# Mutating a minibinder against an SprT-like protein

The surface covered by this binder was a mostly helical patch near the N-terminus of the SprT-like protein from Lactiplantibacillus plantarum, where hydrophobic side chains lay among polar and charged ones. The binder, a 69-residue miniprotein, set two helices against it. Every structure and binding outcome here was predicted by computer, and none was measured.

Target sequence: MTDLELQQLVATISMHDFHRPFQHRAYFNARLRTTGGRYQLASHDIDINPKMLTDFDEATLIGVIKHELCHYHLHLTKRGYRHRDADFKRLLAQVGGSRYAPAPKQATARPYRYIYECQRCGRRYYRKRRMDTRRYTCGRCQGPIKLV

Starting binder: MIEEIEKMIKEKKEFKNEIAKLLEYLAAKGLDPEVADILFKIFLKTLKEINILRKLLEEEEEEEEAKKQ

A model of the two together, with the target as the first chain:
Amino acid sequence: MTDLELQQLVATISMHDFHRPFQHRAYFNARLRTTGGRYQLASHDIDINPKMLTDFDEATLIGVIKHELCHYHLHLTKRGYRHRDADFKRLLAQVGGSRYAPAPKQATARPYRYIYECQRCGRRYYRKRRMDTRRYTCGRCQGPIKLV
Amino acid sequence: MIEEIEKMIKEKKEFKNEIAKLLEYLAAKGLDPEVADILFKIFLKTLKEINILRKLLEEEEEEEEAKKQ
Repeated sequence: MTDLELQQLVATISMHDFHRPFQHRAYFNARLRTTGGRYQLASHDIDINPKMLTDFDEATLIGVIKHELCHYHLHLTKRGYRHRDADFKRLLAQVGGSRYAPAPKQATARPYRYIYECQRCGRRYYRKRRMDTRRYTCGRCQGPIKLV
Repeated sequence: MIEEIEKMIKEKKEFKNEIAKLLEYLAAKGLDPEVADILFKIFLKTLKEINILRKLLEEEEEEEEAKKQ
């Protein structure tokens, strides 16, 4: 699934389940580790962890998108948009959005076969498949990464 | 075979866009919610088919690359 297809999926869910247009950006962000997605307060953009699709299924991805759209629509209409707010809980239940992202399957079986480390900042990246270090740099500091 | 898969992807993208357009129209007007639900399911199915075809295209491109050696 491409970023353009994610953009259209988010827009389609927004109209289908929320009856309001989505007017900002949606994209996949592989640097998301523990969360399934984010609503960004400053930009109003939504980014989604690609593992919600690659490690799970479309239903999981849709649930996460609905969760972030609850933040989006409530925030833009100046309603209670935080997880603890009654408005958020009611809207989330109404649209059938996910409360929590599911744990990645690799967390239970040590699924990572490759550990990469940034040579500049020391941040570690865990991958199931070998990564082309010629194409990719550290997502935090853009330094070179190396297989450990 | 690559050209045929690319054409199928293009046709399914065009179909997906028309389904989304009709769904947005019905949803915006609050019309025919049962029809809108069916269109949403068709949209999701078509998107899944595009991703399957994209994977098939990658496999065909890898085979063509291997034959150039």

The binder's first helix ran past target Gln8, Thr12 and Met15, while its second stretched from target His16 to Met1 and Glu5. Each round mutated the best design so far, called the reference, and was compared with it.

## Round 1: R54K

R54K presumably made the binder inferior to the reference at binding the target. Arg54, on the binder's second helix, had formed a salt bridge with target Glu5. Lysine only grazed target Met1, and the binder shifted. Charge alone was apparently insufficient, perhaps because the bridge needed arginine's longer reach and broad guanidinium group.

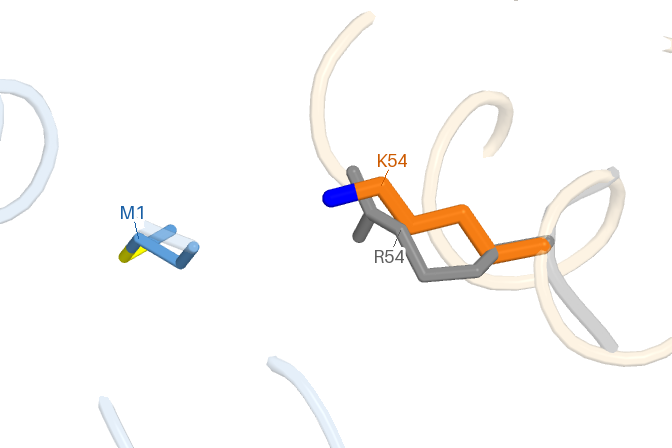
R54K is shown near target Met1, with the old binder overlaid on the new pose, the old side chain gray, the new one orange and the target blue. The close-ups each come from a single predicted structure, whose polar contacts are dashed; the description keeps to bonds found in a majority of the models.

## Round 2: N17R

Introducing N17R left the predicted affinity about where it was. The first helix lost the hydrogen bond from Asn17 to target Gln8 and the pose moved, but binder Lys48 and Asn51 picked up target Glu58. The lost bond may have been dispensable or compensated for. The reference stayed.

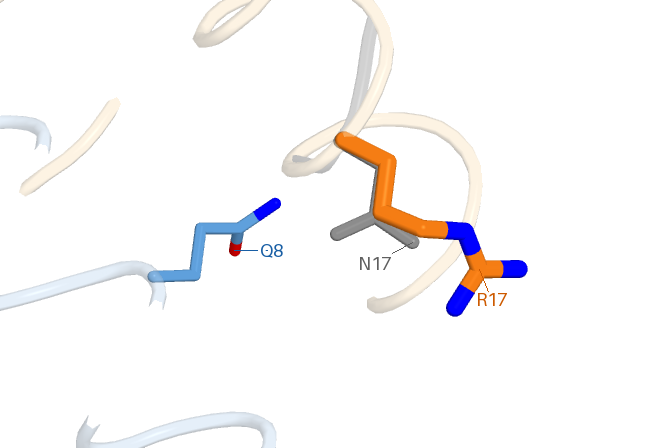
N17R is shown beside target Gln8.

## Round 3: D37N

In the modelled complex, the D37N variant bound less favorably than the reference. On the second helix, both aspartate and asparagine hydrogen-bonded to target His16, although the pose changed. A charged carboxylate may have been the stronger partner for that histidine.

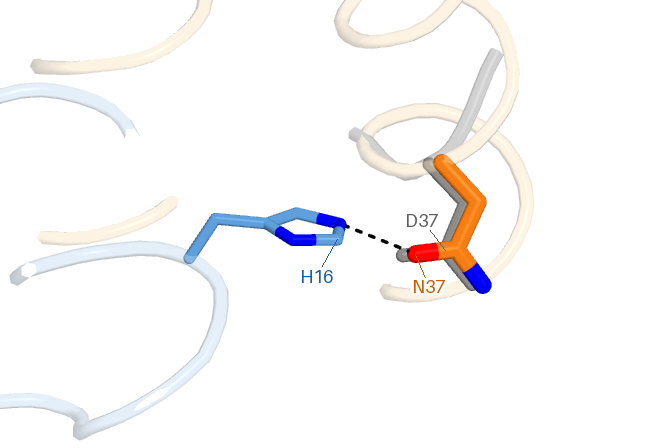
D37N is shown beside target His16.

## Round 4: K48H

K48H was predicted to be neutral for binding, and was not kept. Lys48, on the second helix, had scarcely reached target Glu58, whereas histidine lay against it and formed a hydrogen bond. The binder also shifted, loosening its Leu23 and Glu24 from the target. That loosening had accompanied the earlier losses and the tie alike, so it explained little alone.

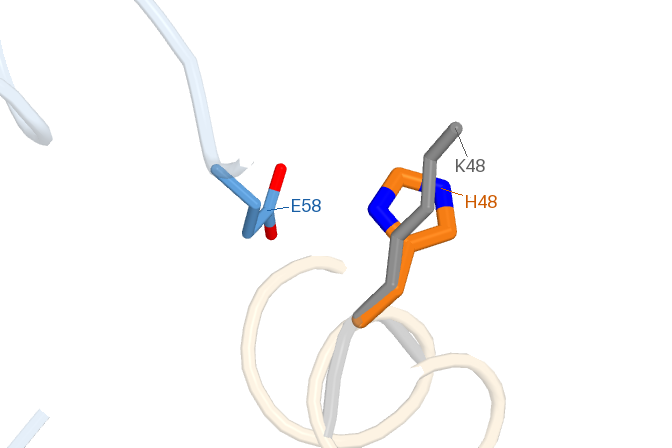
K48H is shown with target Glu58.

## Round 5: L47K

Against the target, the L47K variant was predicted to perform far worse than the reference. Leu47, on the second helix, had rested against target Met1 and Glu5. With lysine, the binder could not be placed reliably. The site probably needed hydrophobic packing more than a positive charge, despite the nearby glutamate.

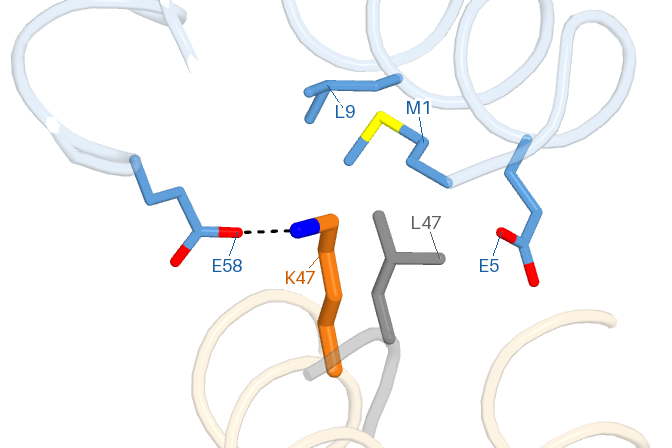
L47K is shown among target Met1, Glu5, Leu9 and Glu58.

## Round 6: D37T, F43N and L47Y

For D37T, F43N and L47Y together, the prediction was sharply reduced binding. On the second helix, Asp37 had bonded to target His16, Phe43 had covered target Gln8, Leu9 and Thr12, and Leu47 had met target Met1 and Glu5. No dependable pose emerged. Losing the phenylalanine ring was a plausible cost, but no single mutation could be blamed.

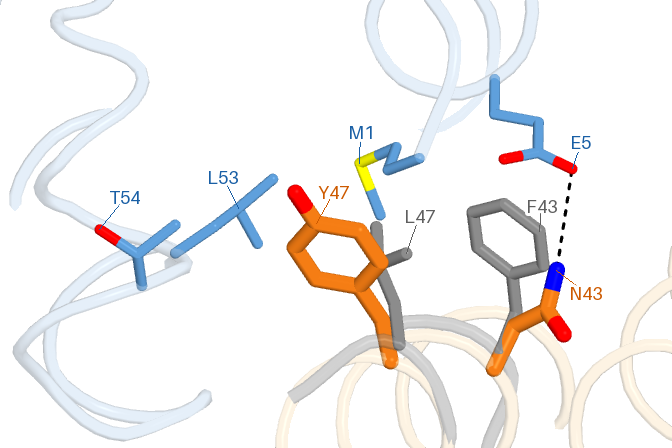
L47Y and F43N are shown with target Met1, Glu5, Leu53 and Thr54.

## Round 7: N51Q

N51Q made the binder superior to the reference in predicted binding. Like asparagine, this second-helix glutamine lay against target Met1 and hydrogen-bonded to its backbone, but it also bonded to target Glu5. Its extra methylene probably supplied the reach. Although binder Ala27 lost a backbone hydrogen bond to target His19, this variant became the reference.

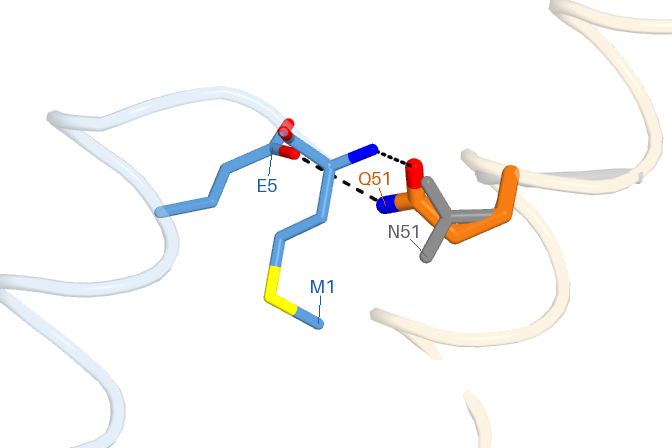
N51Q is shown with target Met1 and Glu5.

## Round 8: L44H

Introducing L44H greatly lowered the computed affinity. In the reference, Leu44 on the second helix had nestled against target Glu58 and Ile62, while the variant had no trustworthy placement. A flat, polar imidazole was presumably a poor substitute beside the aliphatic isoleucine.

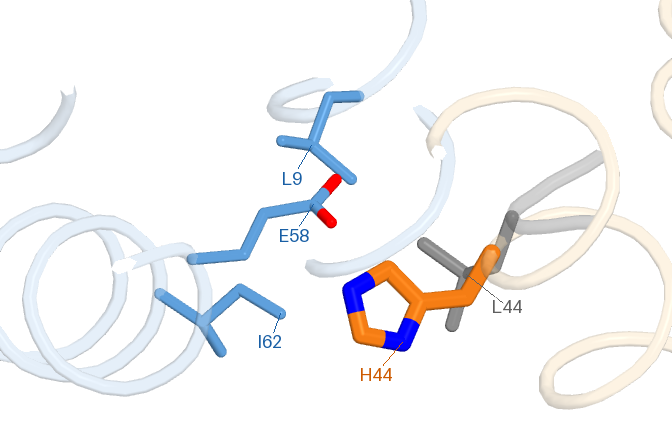
L44H is shown among target Leu9, Glu58 and Ile62.

## Round 9: K16Q

In the modelled complex, the K16Q variant bound less favorably than the reference. Lys16, on the first helix, had hydrogen-bonded to target Gln8. Glutamine hardly reached it, and the binder moved. The shorter, uncharged side chain seemed unable to reproduce lysine's geometry.

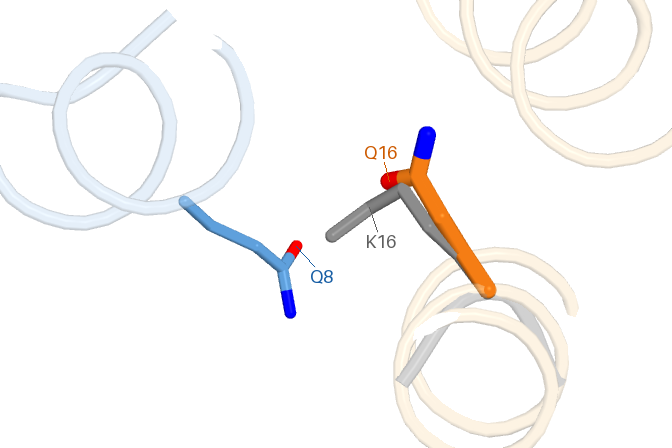
K16Q is shown beside target Gln8.

## Round 10: E24F

E24F was predicted to be neutral for binding. Glu24, on the first helix, had leaned on target Met15, and phenylalanine spread over target Ala11 and Thr12 as well. However, binder Leu23 left target His16, and binder Leu44 left target Glu58. Gains and losses may have cancelled, and the reference stood.

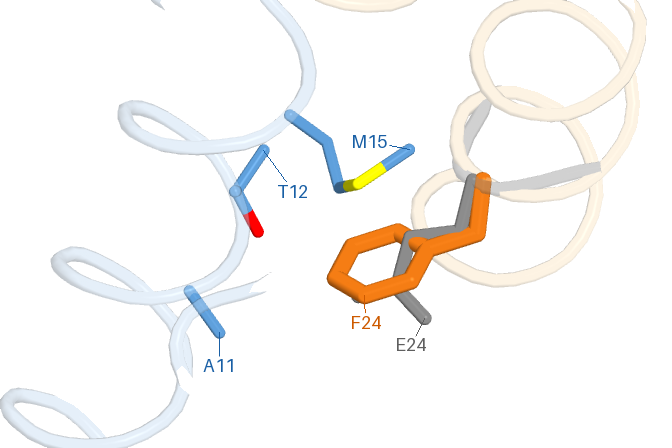
E24F is shown with target Ala11, Thr12 and Met15.

## Round 11: E24Y, E61K and A66K

The variant carrying E24Y, E61K and A66K was predicted to perform slightly better than the reference, and all three were carried forward. Binder Tyr24 lay against target Met15, as glutamate had, while second-helix positions 61 and 66 made no lasting contact before or after. An aromatic ring generally suits methionine, but this round could not separate that from the changes in charge.

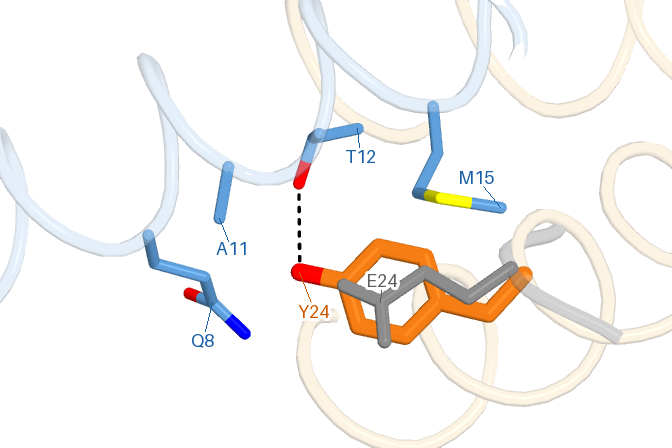
E24Y is shown with target Gln8, Ala11, Thr12 and Met15.

## Round 12: K16R

For K16R, the prediction was reduced binding. Arginine kept the hydrogen bond to target Gln8 and added a salt bridge to target Glu5. Yet binder Phe43 came away from target Gln8, and binder Leu47 from target Met1 and Glu5. Accommodating the bulkier group may have cost more packing than the bridge repaid.

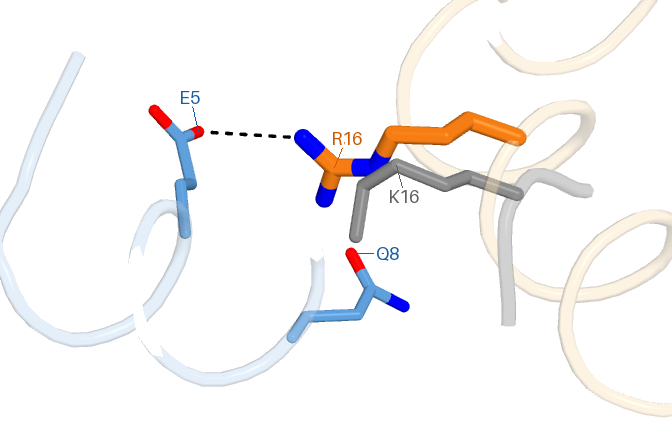
K16R is shown with target Glu5 and Gln8.

## Round 13: L23Y, F43Q and L44R

Together, L23Y, F43Q and L44R made the binder far inferior to the reference in predicted binding. Leu23, on the first helix, had touched target Thr12 and His16, while binder Phe43 and Leu44 had covered the region around target Leu9 and Ile62. The new pose was uncertain. Polar replacements probably suited that hydrophobic region poorly, though the individual effects remained unresolved.

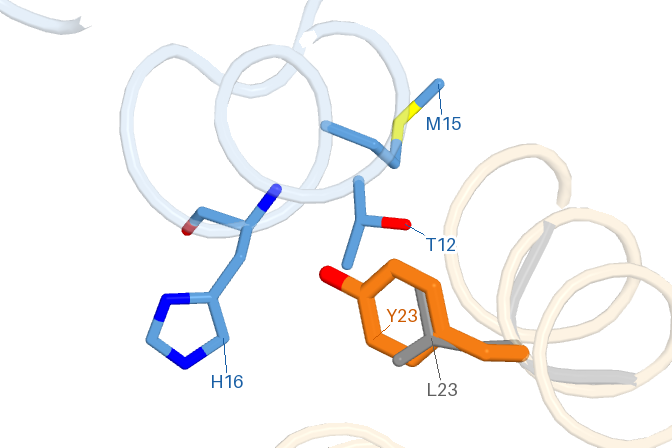
L23Y is shown with target Thr12, Met15 and His16.

## Round 14: E59K

Introducing E59K kept the expected affinity about the same, and the reference was unchanged. Neither side chain at this second-helix position engaged the target consistently, which probably explained why reversing the charge mattered so little.

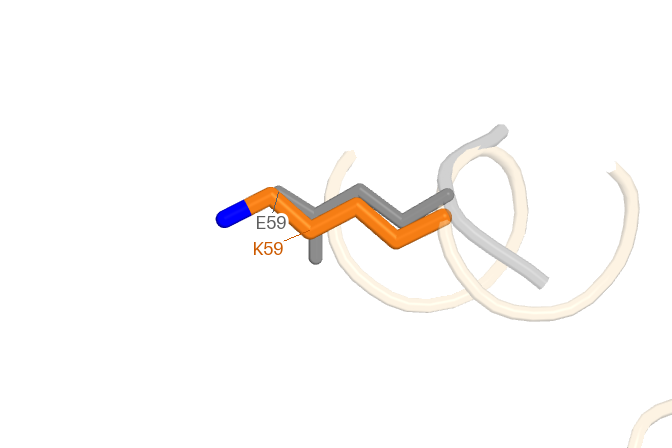
E59K is shown with no target residue close enough to draw.

## Round 15: I19V, E59K and K61E

In the modelled complex, the variant with I19V, E59K and K61E bound about as favorably as the reference and was set aside. Position 19, on the first helix, and position 59 stayed out of steady contact. Binder Glu61 and Glu6 gained salt bridges to target Arg123, but binder Lys13 approached the like-charged target Arg140, and binder Leu23 lost its packing. These effects may have offset one another.

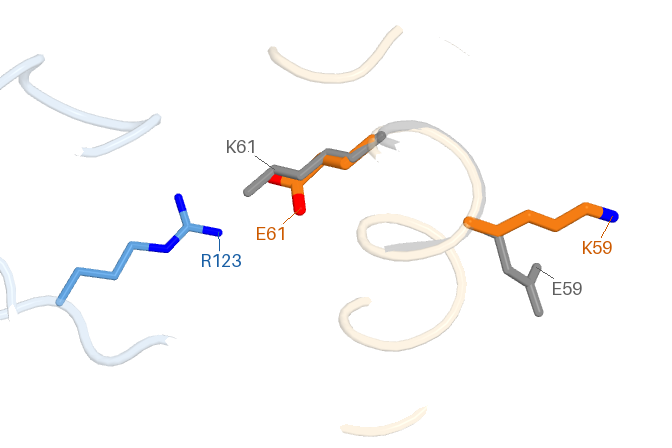
K61E and E59K are shown with target Arg123.

## Round 16: L23T

L23T was predicted to be slightly beneficial for binding, and it entered the reference. Threonine kept leucine's contact with target Thr12 but gave up target His16. Meanwhile, binder Ala20 settled against target Gln8, and binder Ala28 against target Met15. The smaller side chain may have let the first helix sit closer.

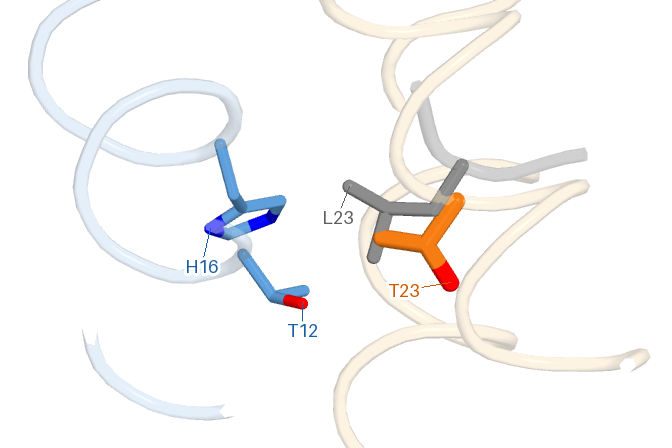
L23T is shown with target Thr12 and His16.

## Round 17: Y24E

Against the target, the Y24E variant was predicted to perform far worse than the reference. Tyrosine had lain on target Met15, whereas glutamate merely brushed target Ala11, and binder Ala20, Thr23 and Ala27 lost packing too.

Earlier, replacing glutamate with phenylalanine had changed little, and tyrosine had arrived with only a slight, shared gain. The ring's value therefore seemed to depend on its surroundings, perhaps growing once the neighboring leucine had become threonine.

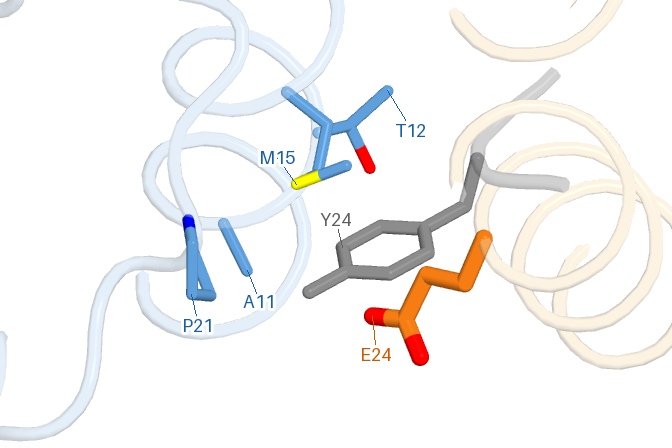
Y24E is shown with target Ala11, Thr12, Met15 and Pro21.

## Round 18: R54K

For R54K, now made in the updated reference, the prediction was again reduced binding. The salt bridge to target Glu5 gave way to a glancing contact with target Met1, and binder Phe43, Leu44 and Leu47 each lost packing. As in the first round, binder Lys13 bridged to target Glu5 instead, apparently without making up the loss.

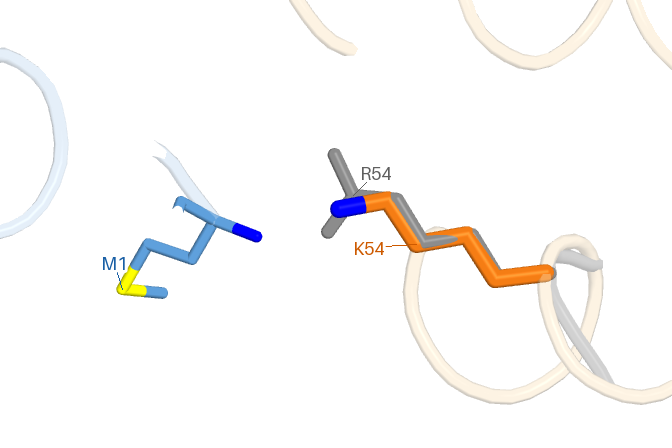
R54K is shown near target Met1.

## The resulting design and the target's preferences

The best design was the reference from round 16, carrying L23T, E24Y, N51Q, E61K and A66K. It was predicted to bind far better than the starting binder, with a confidently modelled interface.

Final binder: MIEEIEKMIKEKKEFKNEIAKLTYYLAAKGLDPEVADILFKIFLKTLKEIQILRKLLEEEKEEEEKKKQ

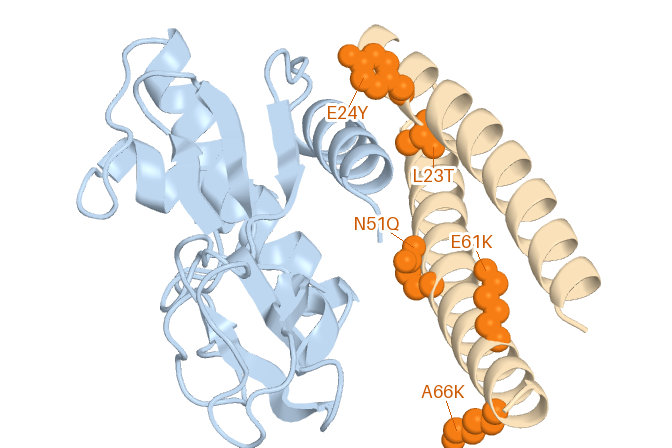
The whole final complex is shown with the target pale blue, the binder pale orange and the side chains that differ from the start as orange spheres.

The predictions favored a hydrophobic face on the binder's second helix: Phe40 over target Thr12, Ile13 and His16, Phe43 over target Gln8, Leu9 and Thr12, Leu44 against target Ile62, and Leu47 against target Met1, Glu5 and Leu9. Single mutations supported both leucines, whereas Phe43 changed only in combinations and Phe40 went untested.

Around that face, they favored specific polar side chains: lysine at 16 for target Gln8, aspartate at 37 for target His16, glutamine at 51 for target Met1 and Glu5, and arginine at 54 for target Glu5. On the first helix, they preferred a small threonine at 23 against target Thr12, paired with tyrosine at 24 against target Met15. The changes tried at binder positions 17, 19, 48 and 59 made little difference.

The changes to avoid, by these predictions, were polar or charged replacements for Leu44 and Leu47, glutamate at 24 beside Thr23, and even conservative swaps at 16, 37 and 54. An added salt bridge brought no predicted benefit when existing packing was lost along with it.